Scientist: The target is excinuclease ABC subunit C from Flavobacteriales, possibly just one domain of it: MCYCYILYSKSLNKYYIGHSCENLQERLRRHLSAHNGFTSKVKDWIIVYTEKFCSKAQAYKREREIKAWKSKLKIQKLISEKNRIEHPDL

The starting design is an 89-residue minibinder: DPNLSPPARDLIADLRELLPQFRAAVRAGDRKEILAPIAESRFAYGNLQDEGGARSRSFKKVFRKIRRVAKKAGETAFVRWLDDFAAAN

What does the site look like?

Colleague: Binder helix 1 lies against target Tyr60 and sets acidic side chains beside target Arg64, Lys67 and Lys70. Helix 2 places Phe43 among target Leu7, Tyr16, His31 and Trp45, with polar and charged contacts on either side. Helix 4 covers target Phe38. All the structures and outcomes here come from computation, and none has been measured in an experiment.

Scientist: The first trial combines P6W, L35W, F43N and D84A. How does it fare?

Colleague: It ranks far worse than the start, and the binder cannot be placed reliably. Originally, binder Pro6 rests on target Tyr60, Leu35 on target Val42 and Asp84 on target Asn36. Putting a small, polar asparagine where binder Phe43 fills a largely hydrophobic pocket is a plausible cause, but the changes cannot be separated.

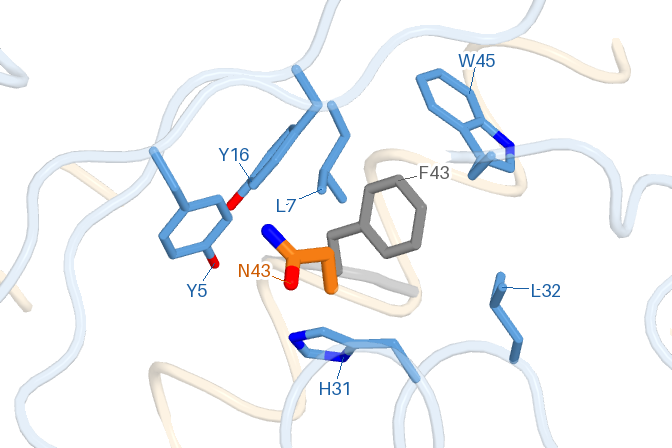
F43N overlaid on the earlier pose near target Tyr16 and Trp45, with the old side chain gray, the new one orange and target residues blue. Only one of the repeated predictions is pictured each time, with dashes for its possible hydrogen bonds; the text counts only contacts that most of the models share.

Scientist: What about D10A, D14E, K32M and D50E?

Colleague: That comes out far behind, with no dependable pose. In the incumbent, binder Asp10 hydrogen-bonds to target Tyr60, and Lys32 to the backbone of target Ser11. Binder Asp14 pairs with target Arg64 and Lys67, and Asp50 with target Arg27. Alanine and methionine give up polar groups, while the glutamates keep their charge but may reach too far.

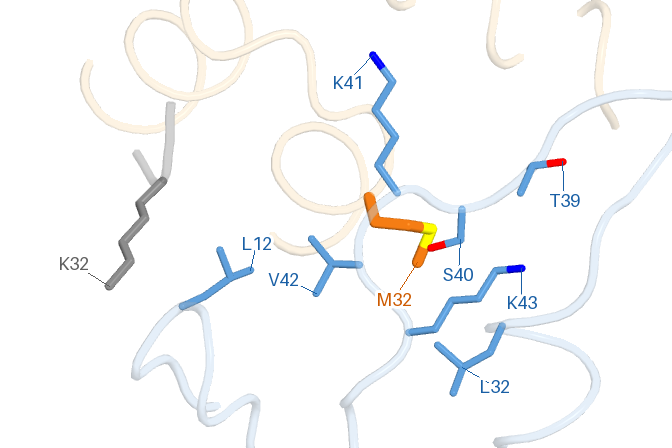
K32M overlaid on the earlier pose near target Leu12, Lys41 and Val42.

Scientist: And W81Y alone, in helix 4?

Colleague: It is predicted to improve binding greatly and becomes the incumbent. The binder's tryptophan lies against target Phe38, whereas the tyrosine lies against target His35. A smaller ring may settle more easily there, though that switch hardly explains so large a gain.

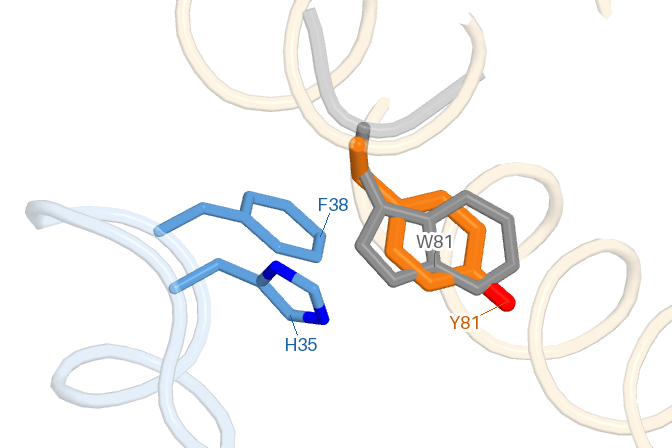
W81Y with target His35 and Phe38.

Scientist: What does P7T do in helix 1?

Colleague: It is expected to reduce affinity sharply. Binder Pro7 sits against the ring of target Tyr60, and with threonine no reliable pose emerges. Proline offers a compact nonpolar surface and restricts the backbone near the start of the helix, and either property could matter.

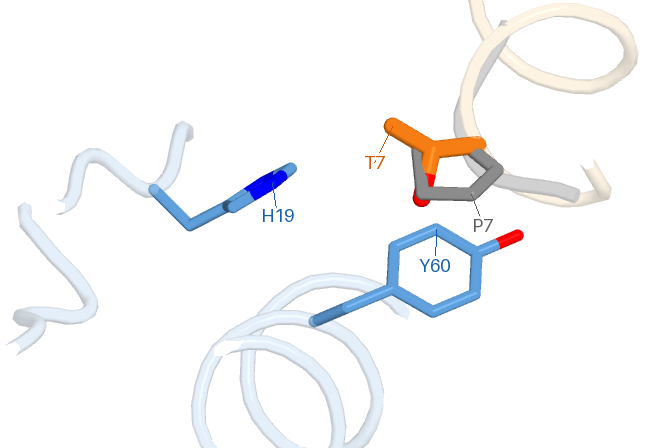
P7T with target His19 and Tyr60.

Scientist: How do P37A, F63Y and Y81W do together?

Colleague: They come out ahead in the prediction and are all carried forward. The restored binder Trp81 now touches both target His35 and Phe38. Binder positions 37, in helix 2, and 63, in helix 3, have no consistent target contact before or after. Since they are now the only differences from the start, the pair presumably helps indirectly, perhaps through the binder's fold.

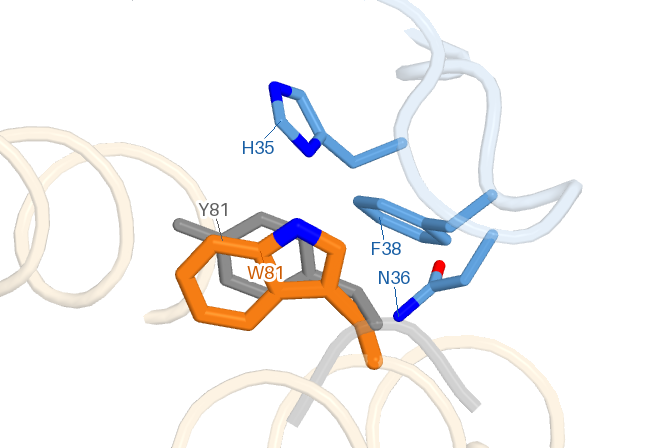
Y81W with target His35, Asn36 and Phe38.

Scientist: What happens with P7M, E17W, K32I and A77L?

Colleague: The set is predicted to be very damaging, and its placement is uncertain. It removes binder Pro7 from target His19 and Tyr60, and the charge that pairs binder Glu17 with target Lys70. Binder Lys32 only grazes the target beforehand, while Ala77 sits against target Phe38, where leucine might crowd. P7T makes the lost proline a reasonable suspect.

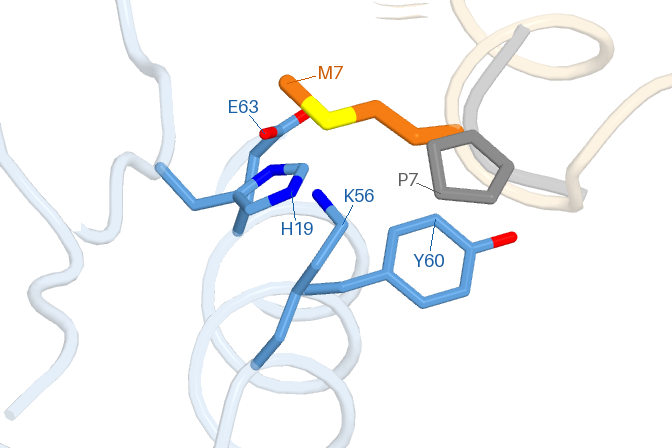
P7M overlaid on the earlier pose near target His19 and Tyr60.

Scientist: And E40N, in helix 2?

Colleague: It ranks worse. Binder Glu40 lies against target Tyr16, which the shorter asparagine hardly reaches, and binder Asn47 loses its hydrogen bond to target His31. This suggests that position 40 needs enough carbon surface to cover the ring.

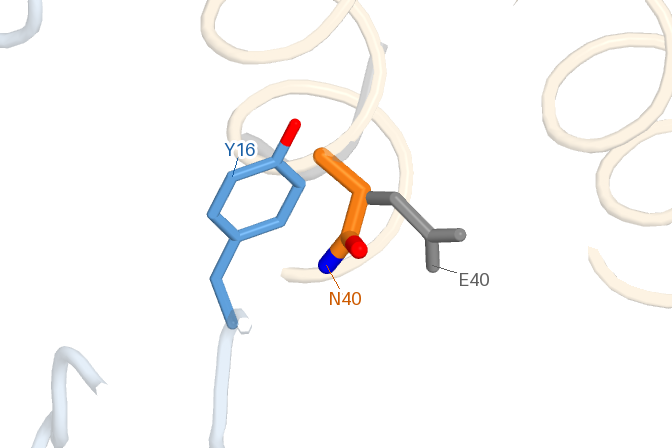
E40N with target Tyr16.

Scientist: What of P6V, E17D, R31Q and F78Y?

Colleague: They are predicted to impair binding. Binder Val6 keeps the contact with target Tyr60, but the shorter Asp17 loses the salt bridge to target Lys70, and Tyr78 loses a faint contact with target Phe38. Binder Gln31 removes a positive charge beside target Lys41, but any benefit is apparently outweighed.

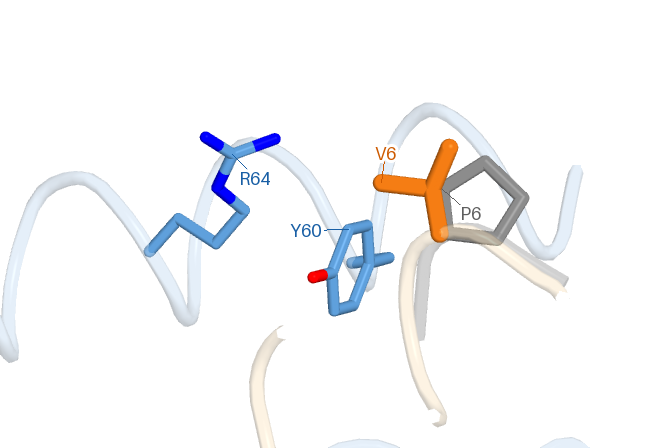
P6V with target Tyr60 and Arg64.

Scientist: How does E17Q do by itself?

Colleague: It is predicted to be tolerated, ranking about level, so the incumbent stays. The binder's salt bridge to target Lys70 gives way to a glancing contact. That pair seems dispensable, so its loss alone probably does not explain the previous trial.

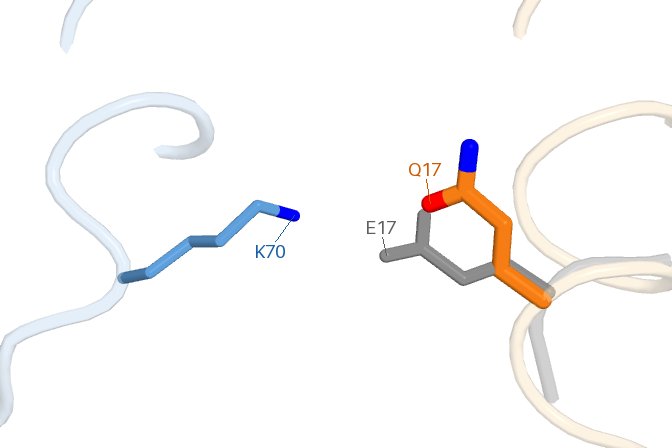
E17Q with target Lys70.

Scientist: And E51A, in helix 2?

Colleague: This change comes out behind. Alanine cannot replace the salt bridge from binder Glu51 to target Lys56, and the hydrogen bond from binder Asn47 to target His31 also goes. This charge pair may help hold the neighbouring turn of helix in position.

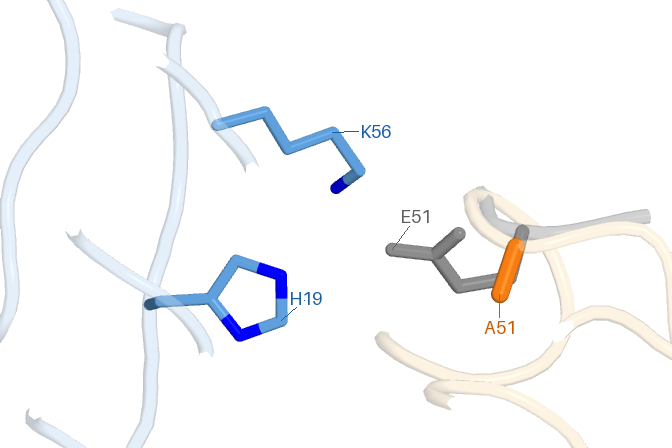
E51A with target His19 and Lys56.

Scientist: What follows from D10E, A39S, E40D and F43Y?

Colleague: Affinity is expected to fall steeply, and there is no trustworthy pose. In the incumbent, binder Asp10 engages target Tyr60 and Arg64, Ala39 meets target Trp45, and Glu40 meets target Tyr16. The pocket around binder Phe43 also includes target Leu32. Burying new hydroxyls at 39 and 43 could be costly, though the resized acids may contribute.

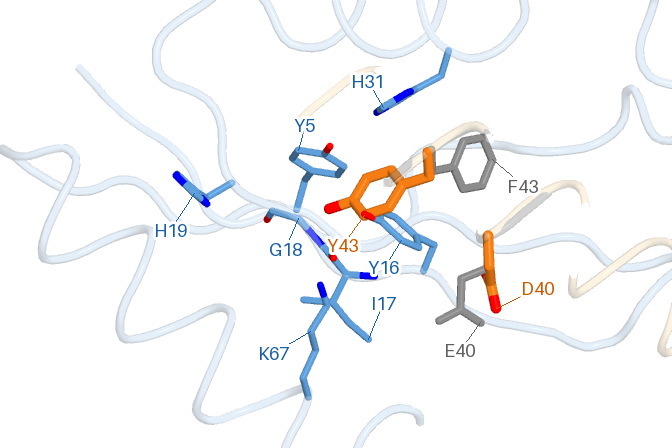
F43Y and E40D overlaid on the earlier pose near target Tyr5, Tyr16 and His31.

Scientist: How about K32M, A77D and R80Q?

Colleague: That trial ranks far worse and yields no reliable placement. Beforehand, binder Lys32 just brushes target Ser11 and Leu12, Ala77 touches target Phe38, and Arg80 has no regular partner. A carboxylate beside an aromatic ring could be unfavorable, but these modest contacts leave the cause unclear.

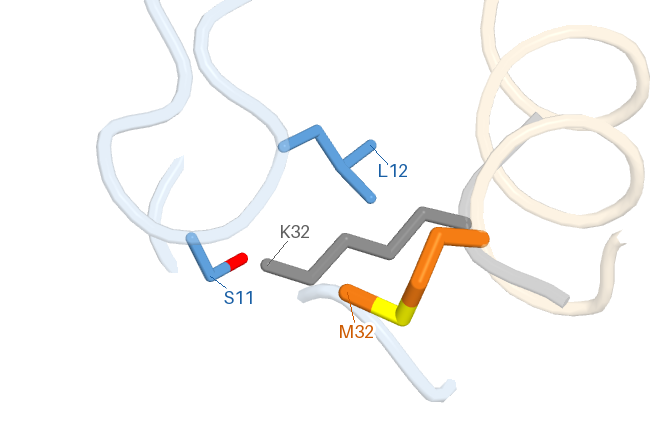
K32M overlaid on the earlier pose near target Ser11 and Leu12.

Scientist: What about Q21E, E40L, Y45M and N47D?

Colleague: They are predicted to be advantageous, and all enter the incumbent. At binder position 47, aspartate turns a hydrogen bond with target Arg27 into a salt bridge, keeping the bonds to target Tyr16 and His31 but losing the one to Tyr5. Binder Leu40 covers target Tyr16, consistent with a need for carbon surface there. Binder positions 21 and 45 make no lasting target contact in either form. No single change can take the credit.

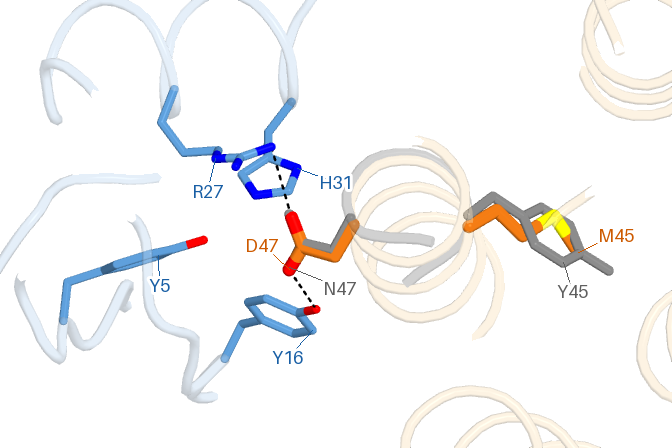
N47D and Y45M with target Tyr5, Tyr16, Arg27 and His31.

Scientist: How do R31E, E33Y, F78L and R80H fare?

Colleague: They come out far behind, and the binder shifts. Binder position 33 trades its salt bridge with target Lys14 for contact with target Leu12. Binder Glu31 only skims target Lys41, Leu78 skims target Phe38, and His80 stays unengaged. Binder Glu21 picks up target Lys14, but Asp10 loses target Arg64. The new contacts seem not to repay the disruption.

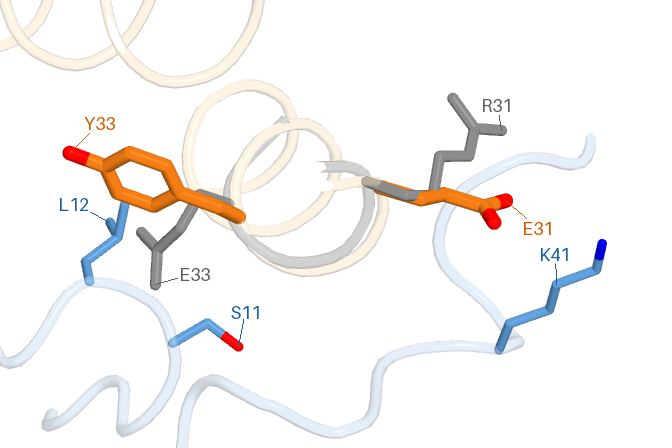
E33Y and R31E near target Ser11, Leu12 and Lys41, with the old binder overlaid on the new pose.

Scientist: And P7A, A28K and A36I?

Colleague: These are predicted to impair binding severely. Binder Ala7 still touches target Tyr60, and position 28 remains without a steady partner. Binder Ile36 reaches target Leu12 as well as Lys14, while salt bridges vanish from binder Glu33 to target Lys14 and from Glu17 to target Lys70. Crowding at 36 or losing the proline could be responsible.

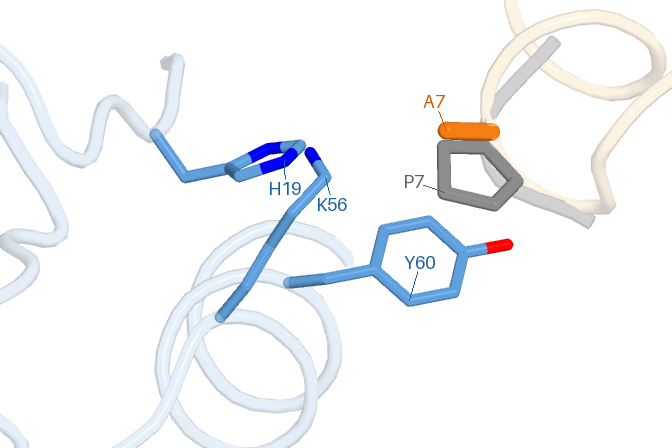
P7A with target His19, Lys56 and Tyr60.

Scientist: What does F43T do alone?

Colleague: It ranks far worse, with no credible pose. Binder Phe43 spans target Leu7, Tyr16, His31, Leu32 and Trp45, and threonine is probably too small and polar to fill that space. As an isolated change, this is the clearest sign that the ring anchors the interface.

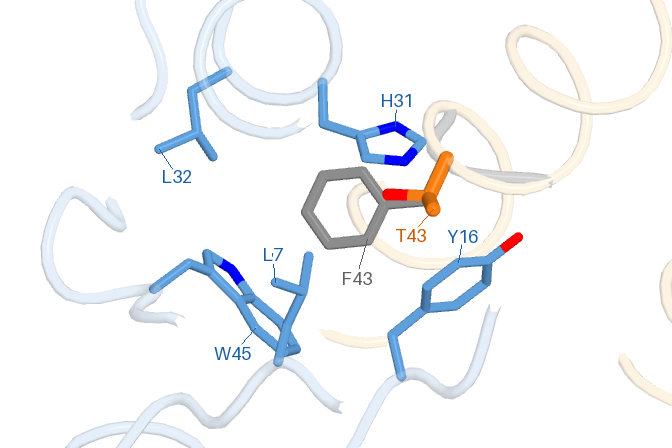
F43T overlaid on the earlier pose among target Leu7, Tyr16, His31, Leu32 and Trp45.

Scientist: What comes of P7Y, I38E and R42K?

Colleague: A large loss of affinity is expected. Binder Tyr7 actually adds contact with target His19 and a hydrogen bond to target Glu63, but Pro6 loses its backbone hydrogen bond to target Tyr60. At target Phe38, binder Lys42 keeps contact, Glu38 comes just within reach, and Trp81 lets go. Extra contacts may not help when existing ones are displaced.

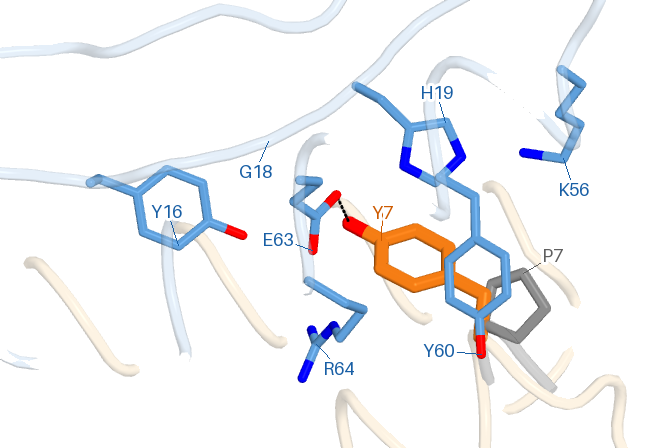
P7Y with target His19, Tyr60 and Glu63.

Scientist: And R31K, R42M, A77D and D84E?

Colleague: They come out about even, so the incumbent stays. Binder Met42 touches target His35 as well as Phe38, while Lys31 and Glu84 disengage from target Lys41 and Asn36. Binder Asp77 stays against target Phe38 and hydrogen-bonds to Thr39 beside it, and binder Trp81 gains a bond to the backbone of target Ala34. So A77D can be accommodated, at least in this company.

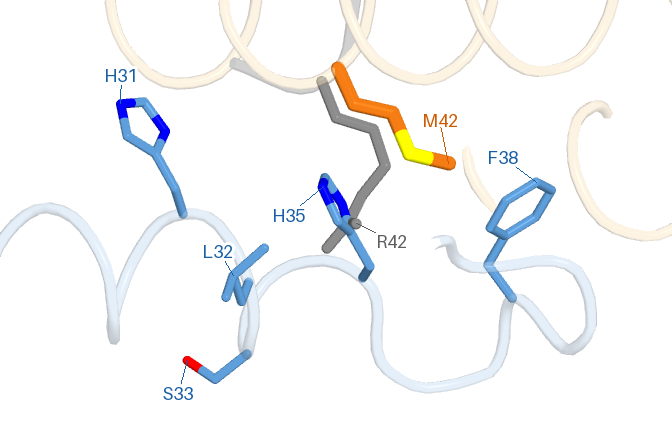
R42M with target His35 and Phe38.

Scientist: Which design is best overall?

Colleague: The one carrying Q21E, P37A, E40L, Y45M, N47D and F63Y. It ranks far better than the start and has a confidently predicted interface: DPNLSPPARDLIADLRELLPEFRAAVRAGDRKEILAAIALSRFAMGDLQDEGGARSRSFKKVYRKIRRVAKKAGETAFVRWLDDFAAAN

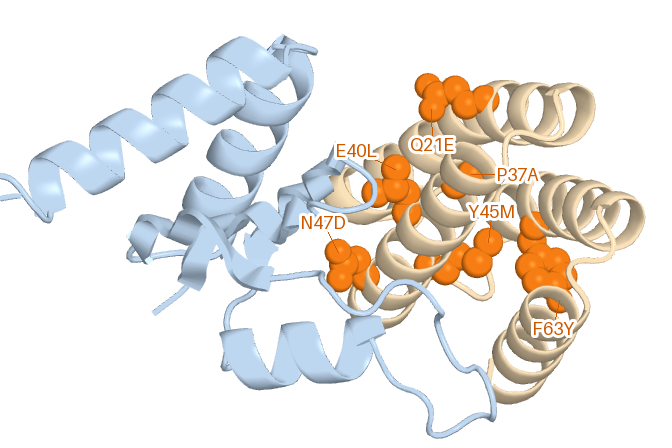
The final complex, with the target pale blue, the binder pale orange and side chains that differ from the start as orange spheres.

Scientist: What does this target want from a binder?

Colleague: The predictions favor phenylalanine at binder position 43, in the pocket around target Tyr16 and Trp45, and proline at 7, against target Tyr60. Every trial replacing either ranks far worse, although only the threonine changes are isolated. They also favor a side chain at 40 that covers target Tyr16, such as leucine, and an aromatic ring at 81 near target His35 and Phe38.

Around that core, the favored design sets acids against the target's basic residues. Binder Glu51, facing target Lys56, has direct support. The evidence for binder Asp47 and Asp50 near target Arg27, Asp10 and Asp14 near target Arg64, and Glu33 near target Lys14 comes only from grouped changes, and the charge at binder position 17 looks optional. The predictions argue against small polar residues at 43, replacing Pro7, shortening 40 and stripping the acid from 51.